# Mutating a minibinder against a Bdellovibrionales DUF1499 protein

The surface covered by this binder centred on a target loop rich in nonpolar side chains and the strands flanking it, with a second loop and several lysines and arginines nearby. The target was a DUF1499 domain-containing protein from Bdellovibrionales, possibly just one domain of it, and the binder was an 80-residue minibinder.

Target sequence: MQVKQFLKQLKTPLNDVVTSTEIPLVFKKIPEIREVSFEKYTYDSDSFSVQKKLHPEIQPLRLPKETEEVFAKAVKVAKETSLMEVVHINEDIRQFEAVATTPLMKFKDDIVVKVEPDEKGSVVHMRSKSRLGKSDLGKNAERIQSFFSVLKKELEL

Starting binder: MKLFDPAPKEYSEEEKEEIRRLMRGEEREEFLLIKLLVELGKEKFIEILREADPDEYKGNDELLEDKYDFGKFLVELDEE

Predicted complex (target, then binder):
Amino acid sequence: MQVKQFLKQLKTPLNDVVTSTEIPLVFKKIPEIREVSFEKYTYDSDSFSVQKKLHPEIQPLRLPKETEEVFAKAVKVAKETSLMEVVHINEDIRQFEAVATTPLMKFKDDIVVKVEPDEKGSVVHMRSKSRLGKSDLGKNAERIQSFFSVLKKELEL
Amino acid sequence: MKLFDPAPKEYSEEEKEEIRRLMRGEEREEFLLIKLLVELGKEKFIEILREADPDEYKGNDELLEDKYDFGKFLVELDEE
């Protein structure tokens, strides 16, 4: 990436990316682990319009597979992803939380994934939120796309 | 993606070249941020990170100093 493009990304105020706002993606365990207020993890809905302009490709992943199969595979993919640690799994609501670590400075990003049934199979919802800074430099959107790509491959889709 | 441990003070020439490859390729965005912050100087580096996420770094200036030292190492490595 060129320095000019890097500076432009640095000025973009987006560090909390969601696949959609049709359901709330709430961090339930990570705020407890960090011993911080849950209000720190409130999603700012004004961010979604900024996100749609920057990353129109980010949307829920819809799969023609049963929800329990998709959830189990999503957890497996997360556990096998380098620099990602699954910190909480709630099988009753098919939701897990994970923490990703950047390779050089070891900054942390927080992840929540939820799988729900839809008419023709399953829908995967994902949120990736940086702990540091105002701009994520496109990292959170990249992480969601990479995770969805791997999940689709592991489900032979 | 490998996580490089900042604890070792001496990397082999092979390890250094792998770190250079990452800084110039897949991790270029993170490296450019590190370089920008390091060039502001140690005091400013620490201040910026502490203010950016006080819940992570509050009361832990030693951790922030270690990050600065590693960042400085990365900048020097890129200049070699």
């Amino acid at each position: 990436m060129q320095v000019k493009q890097f500076l432009k990304q640095l000025k973009t105020p987006l560090n909390d990316v969601v696949t959609s706002t049709e359901i709330p993606l709430v961090f339930k365990k990570i705020p407890e682990i960090r011993e911080v207020s849950f209000e720190k993890y409130t999603y700012d809905s004004d961010s979604f319009s900024v996100q749609k302009k920057l990353h129109p490709e980010i949307q829920p992943l819809r799969l023609p597979k049963e929800t329990e199969e998709v959830f189990a595979k999503a957890v497996k993919v997360a556990k096998e992803t380098s620099l990602m640690e699954v910190v909480h799994i709630n099988e009753d609501i098919r939701q897990f939380e994970a923490v990703a670590t950047t390779p050089l400075m070891k900054f942390k990003d927080d992840i929540v994934v939820k799988v729900e049934p839809d008419e023709k199979g399953s829908v995967v919802h994902m949120r990736s939120k940086s702990r540091l800074g105002k701009s994520d430099l496109g990292k959170n959107a990249e992480r969601i796309q990479s995770f969805f790509s791997v999940l689709k491959k592991e489900l032979e889709l | 993606m490998k996580l490089f441990d900042p604890a070792p003070k001496e990397y082999s020439e092979e390890e250094k070249e792998e770190i250079r490859r990452l800084m110039r390729g897949e991790e270029r965005e993170e490296f450019l941020l590190i370089k920008l912050l390091v060039e502001l100087g140690k005091e400013k580096f620490i201040e910026i990170l502490r203010e950016a996420d006080p819940d992570e770094y509050k009361g832990n200036d030693e951790l922030l100093e270690d990050k600065y030292d590693f960042g400085k190492f990365l900048v020097e490595l890129d200049e070699e």

All structures and binding effects here were computed, not measured. Each trial made one mutation in the binder and was compared with the best design so far.

## Helices 2 and 3 and the loop beyond

Trial 1 was A52V, predicted to destabilize binding. A52, in helix 3, had rested against target L132. With valine there was no reliable model of the complex, so crowding by the branched side chain is only a guess.

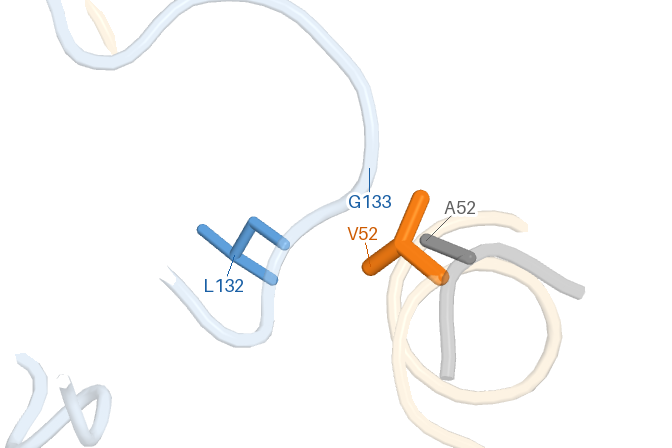
A52V near target L132 and G133, with the old side chain gray, the new one orange and target residues blue. In every panel, a dashed line is a polar contact in that particular model; the description keeps to bonds found in a majority of the models.

In trial 2, D53E was predicted to bind more avidly than the starting design. In the loop after helix 3, the aspartate had formed salt bridges with target R34 and K40. The longer glutamate paired with target R131 instead and lay against K108, while binder F4 gained a backbone hydrogen bond to target P103. The extra reach may have suited this basic patch, although neighbouring acids lost salt bridges. D53E was carried forward.

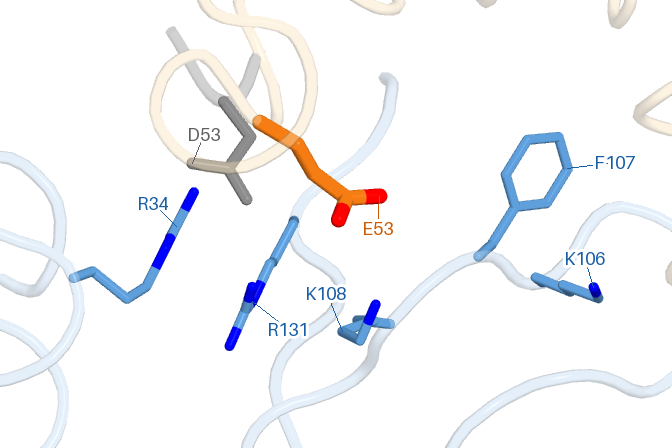
D53E with target R34, K106, F107, K108 and R131, the old binder laid onto the new pose.

Trial 3, L36S, improved predicted binding. The helix 2 leucine had touched target L10, whereas the small, polar serine made no lasting contact with the target. The contacts did not explain the gain. L36S was kept alongside D53E.

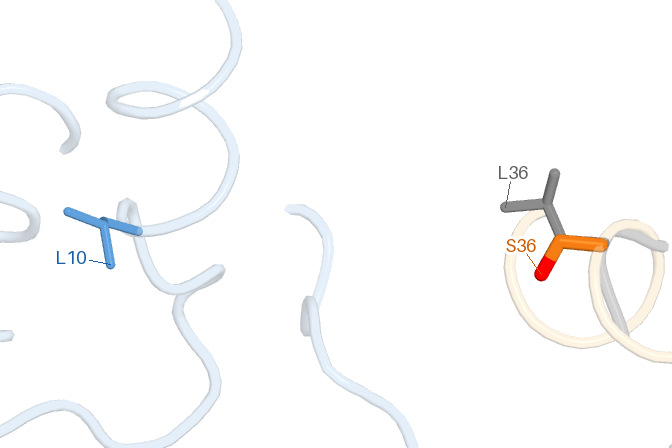
L36S beside target L10.

Trial 4 assessed L49S, whose modelled binding was weaker than that of the best design so far. From helix 3, leucine had reached target F107 and L132, but serine only grazed L132. The lost nonpolar surface probably outweighed new contacts elsewhere.

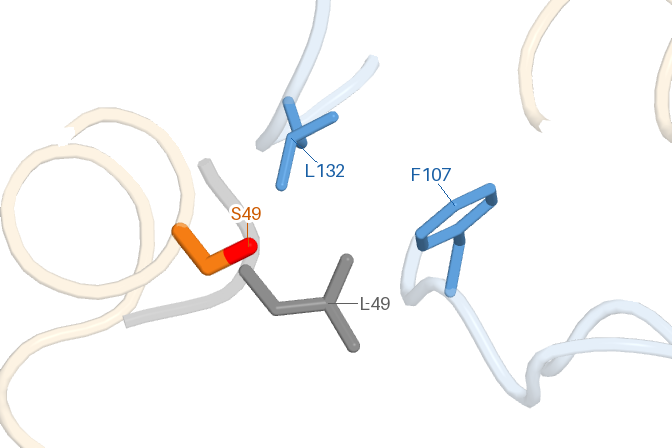
L49S with target F107 and L132.

L33I, in trial 5, was expected to come out ahead. Leucine at this helix 2 position had contacted target F107 and L132, and isoleucine lay against D136 and L137 instead. Binder E30 gained contact with target F107 and binder F45 with target M105, so the different branching may have let the helices settle better. The best design so far became D53E+L36S+L33I.

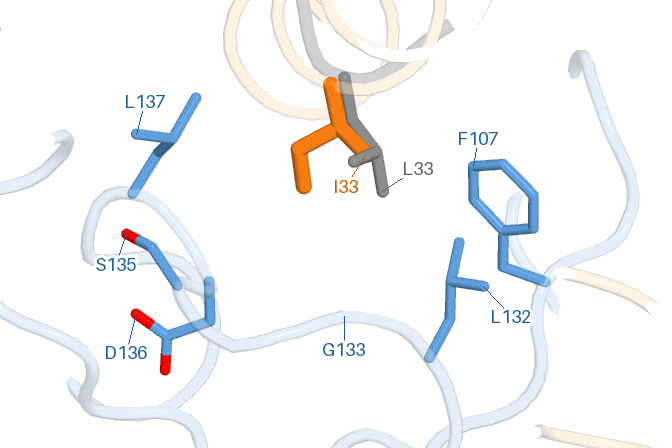
L33I with target F107, L132, G133 and S135 to L137.

## The target's central loop and its surroundings

Trial 6, E30A, was predicted to be strongly destabilizing for binding. The helix 2 glutamate had hydrogen-bonded to target T102 and to the backbone of L104 and M105. Alanine touched M105 and F107 but had no group to make those bonds. Binder E27 took up a bond to T102, apparently a poor substitute.

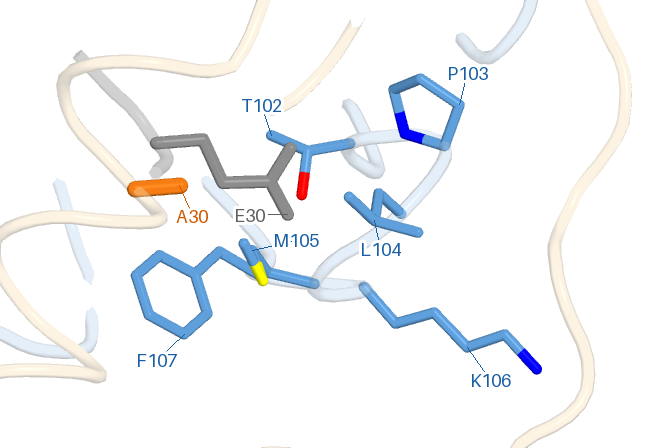
E30A against target T102 to F107.

In trial 7, R24K was expected to bind about as well as the best design so far. Neither side chain at this helix 1 position made steady contact with the target, and the charge stayed positive. It was not adopted.

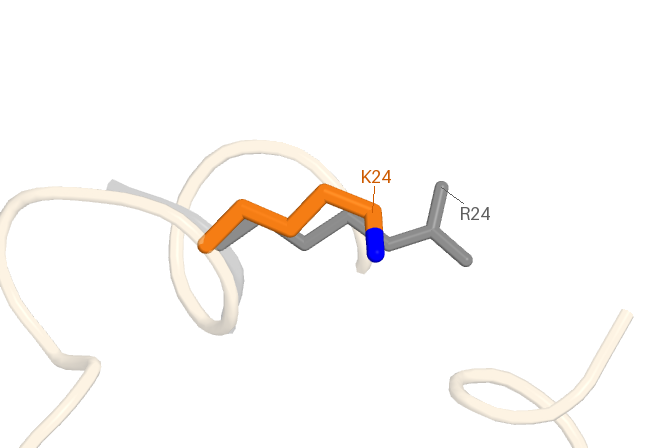
R24K, with no target residue close enough to draw.

Trial 8, K67M, sharply reduced predicted binding. The helix 4 lysine had both leaned on target M105 and hydrogen-bonded to its backbone. Methionine kept the contact but lacked the amino group, which suggested that the bond mattered. The salt bridge from binder E53 to target R131 also disappeared.

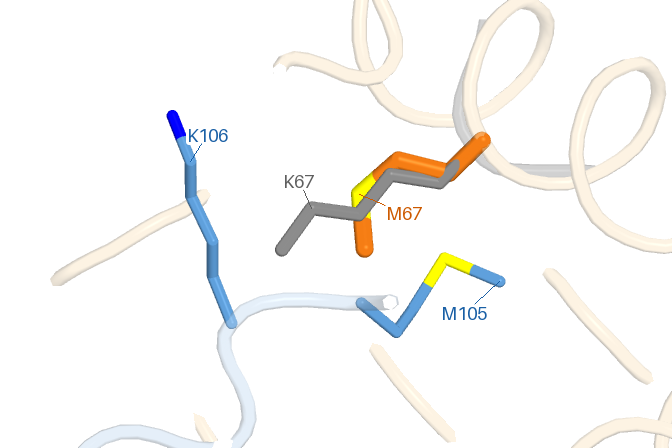
K67M beside target M105 and K106.

For E30M, in trial 9, computed binding was much weaker. Methionine is close to glutamate in length and touched target L104, M105 and F107, yet the hydrogen bonds were gone. Filling the space seemed insufficient where the target offered polar backbone groups.

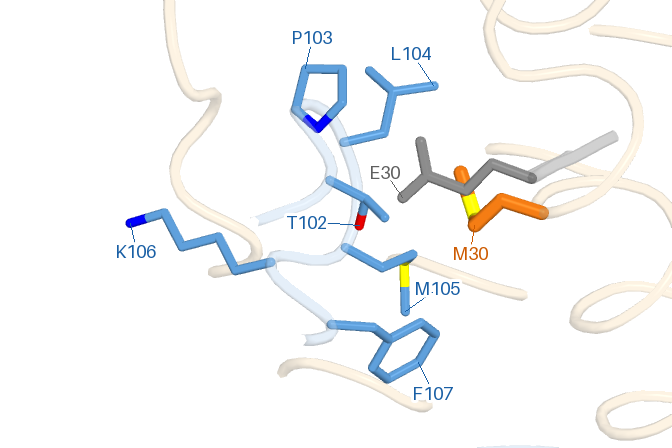
E30M against target T102 to F107.

Trial 10, K67L, was expected to finish far behind the best design so far. Like methionine, leucine touched target M105 without bonding to its backbone, and binder E53 again lost its salt bridge to target R131. This pointed once more to lysine's charged tip.

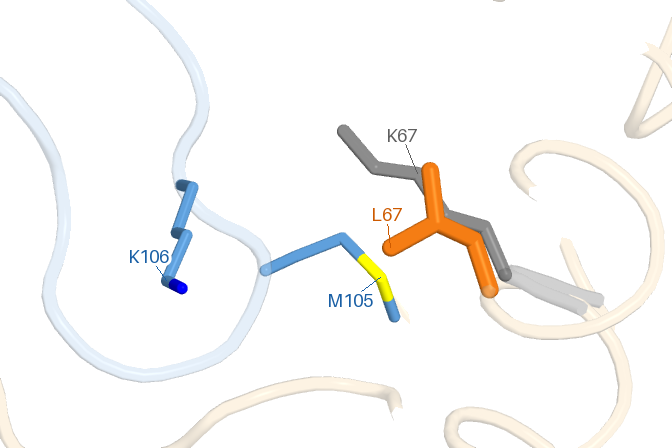
K67L beside target M105 and K106.

In trial 11, I33W was modelled as highly destabilizing for binding. Where isoleucine had met target D136 and L137, tryptophan spread across F107, L132, G133 and L137 and hydrogen-bonded to the S135 backbone. However, binder F4 lost its backbone bond to target P103, and binder E30 lost contact with target F107. The large ring may have gained local contacts by displacing the rest of the binder.

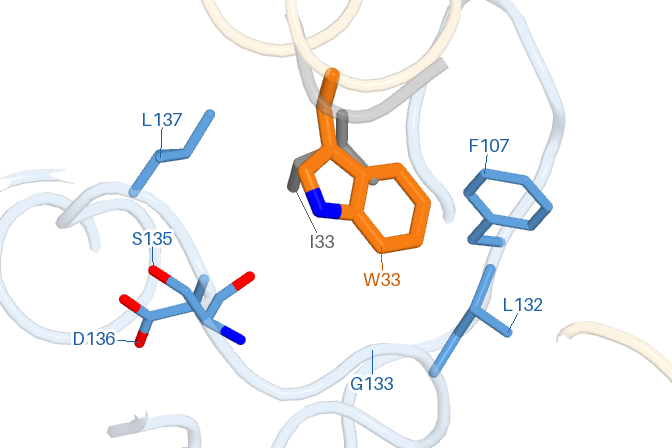
I33W with target F107, L132, G133 and S135 to L137.

E30D, in trial 12, was predicted to bind far less avidly. Aspartate kept the charge, touched target T102 and formed a salt bridge with K139, but made none of glutamate's hydrogen bonds. One methylene shorter, it presumably could not reach them. Together with alanine and methionine, this suggested that the position needed both length and a carboxylate.

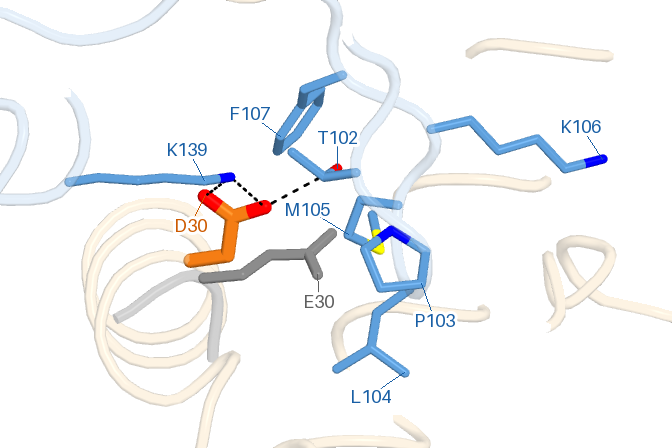
E30D with target T102 to F107 and K139.

Trial 13, K67F, greatly reduced predicted binding. The variant could not be placed reliably on the target, so its contacts were unknown. Like the other replacements here, phenylalanine had no way to supply lysine's hydrogen bond to the target M105 backbone.

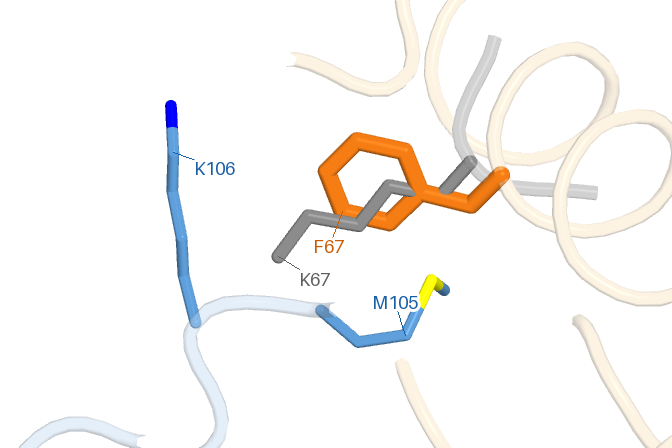
K67F near target M105 and K106.

## Nonpolar contacts and the charged rim

Trial 14 examined I34Q, and its computed binding was far weaker. The helix 2 isoleucine had nestled against target L104, M105 and F107. Glutamine gave no dependable pose, but a polar amide would plausibly suit that greasy cluster poorly.

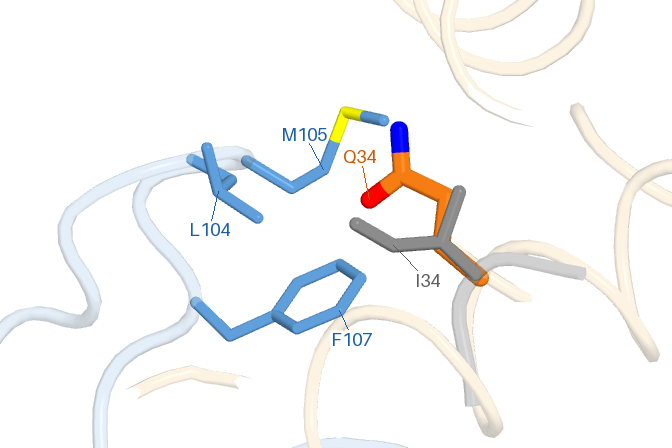
I34Q with target L104, M105 and F107, the variant laid onto the earlier design's pose.

In trial 15, L49P was expected to fall well behind. Leucine had still been touching target L132, and the proline variant's placement was uncertain. Like serine, proline removed nonpolar reach, and it may also have distorted helix 3 because it lacks a backbone NH.

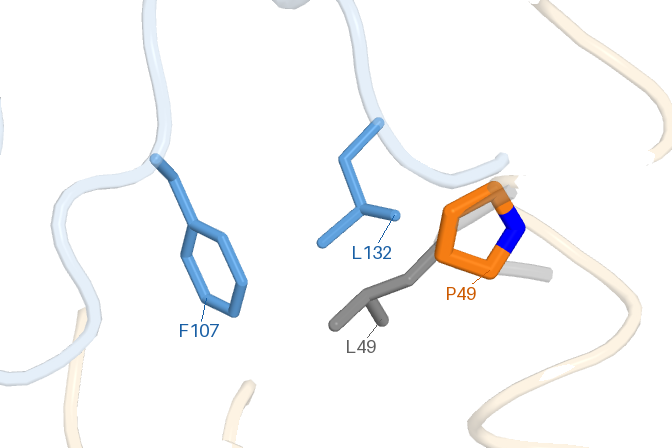
L49P with target F107 and L132, the variant laid onto the earlier design's pose.

Trial 16, D55W, was predicted to destabilize binding. This loop aspartate had formed a salt bridge with target R34, which tryptophan merely brushed. Losing the charge pair was the likely cost.

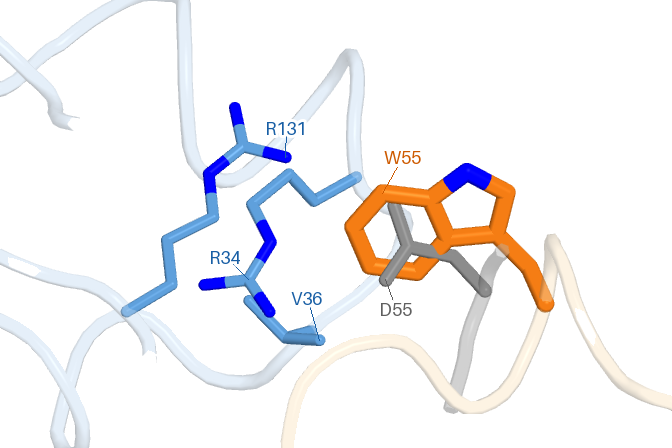
D55W with target R34, V36 and R131.

In trial 17, E29G was predicted to bind about as well as the best design so far. The helix 2 glutamate had touched target L137 but sat near the like-charged E142. Glycine gave up most of the contact and removed the repulsion, and these effects may have cancelled. It was not adopted.

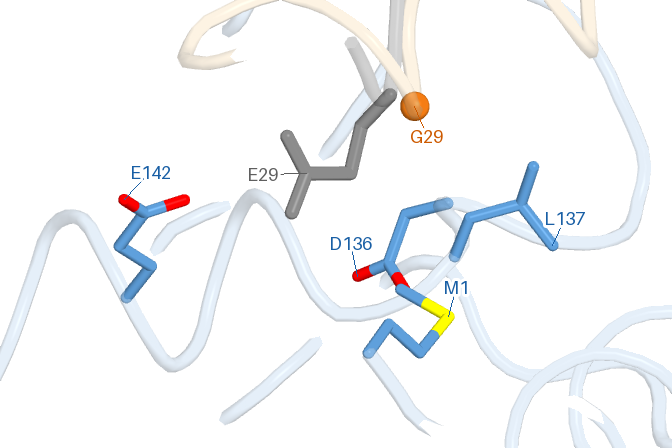
E29G with target M1, D136, L137 and E142.

## The interface as a whole

The best design overall was D53E+L36S+L33I. It had a confidently modelled interface and was predicted to bind far better than the starting design.

Final binder: MKLFDPAPKEYSEEEKEEIRRLMRGEEREEFLIIKSLVELGKEKFIEILREAEPDEYKGNDELLEDKYDFGKFLVELDEE

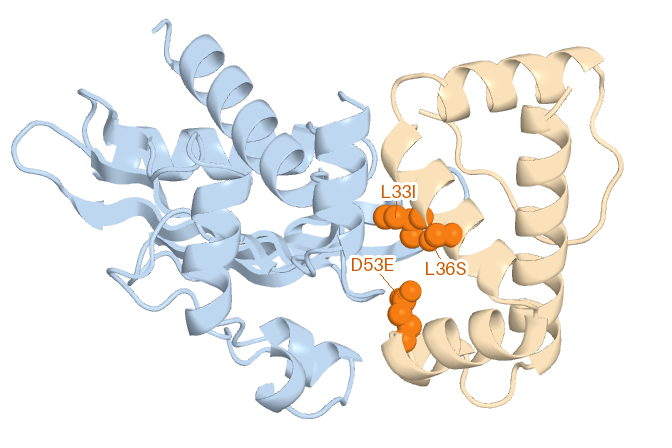
The final complex, with the target pale blue, the binder pale orange and side chains that differ from the start as orange spheres.

The predictions favored a binder that met the target's T102 to F107 stretch with both hydrogen bonds and nonpolar contact. Binder E30 and K67 bonded to its backbone, and binder I34 covered target L104, M105 and F107. Beside target L132, they favored leucine at binder position 49 and a small alanine at 52. Isoleucine did best at binder position 33, facing target L137.

At the basic rim, the predictions favored acids, with binder E53 paired to target R131 and binder D55 to target R34. Serine beat leucine at binder position 36 for unclear reasons, while positions 24 and 29 tolerated the single change tried at each.

The changes to avoid, on these predictions, were nonpolar replacements for binder E30 or K67, a shorter acid at 30, polar side chains at 34 or 49, proline at 49, and added bulk at 33, 52 or 55.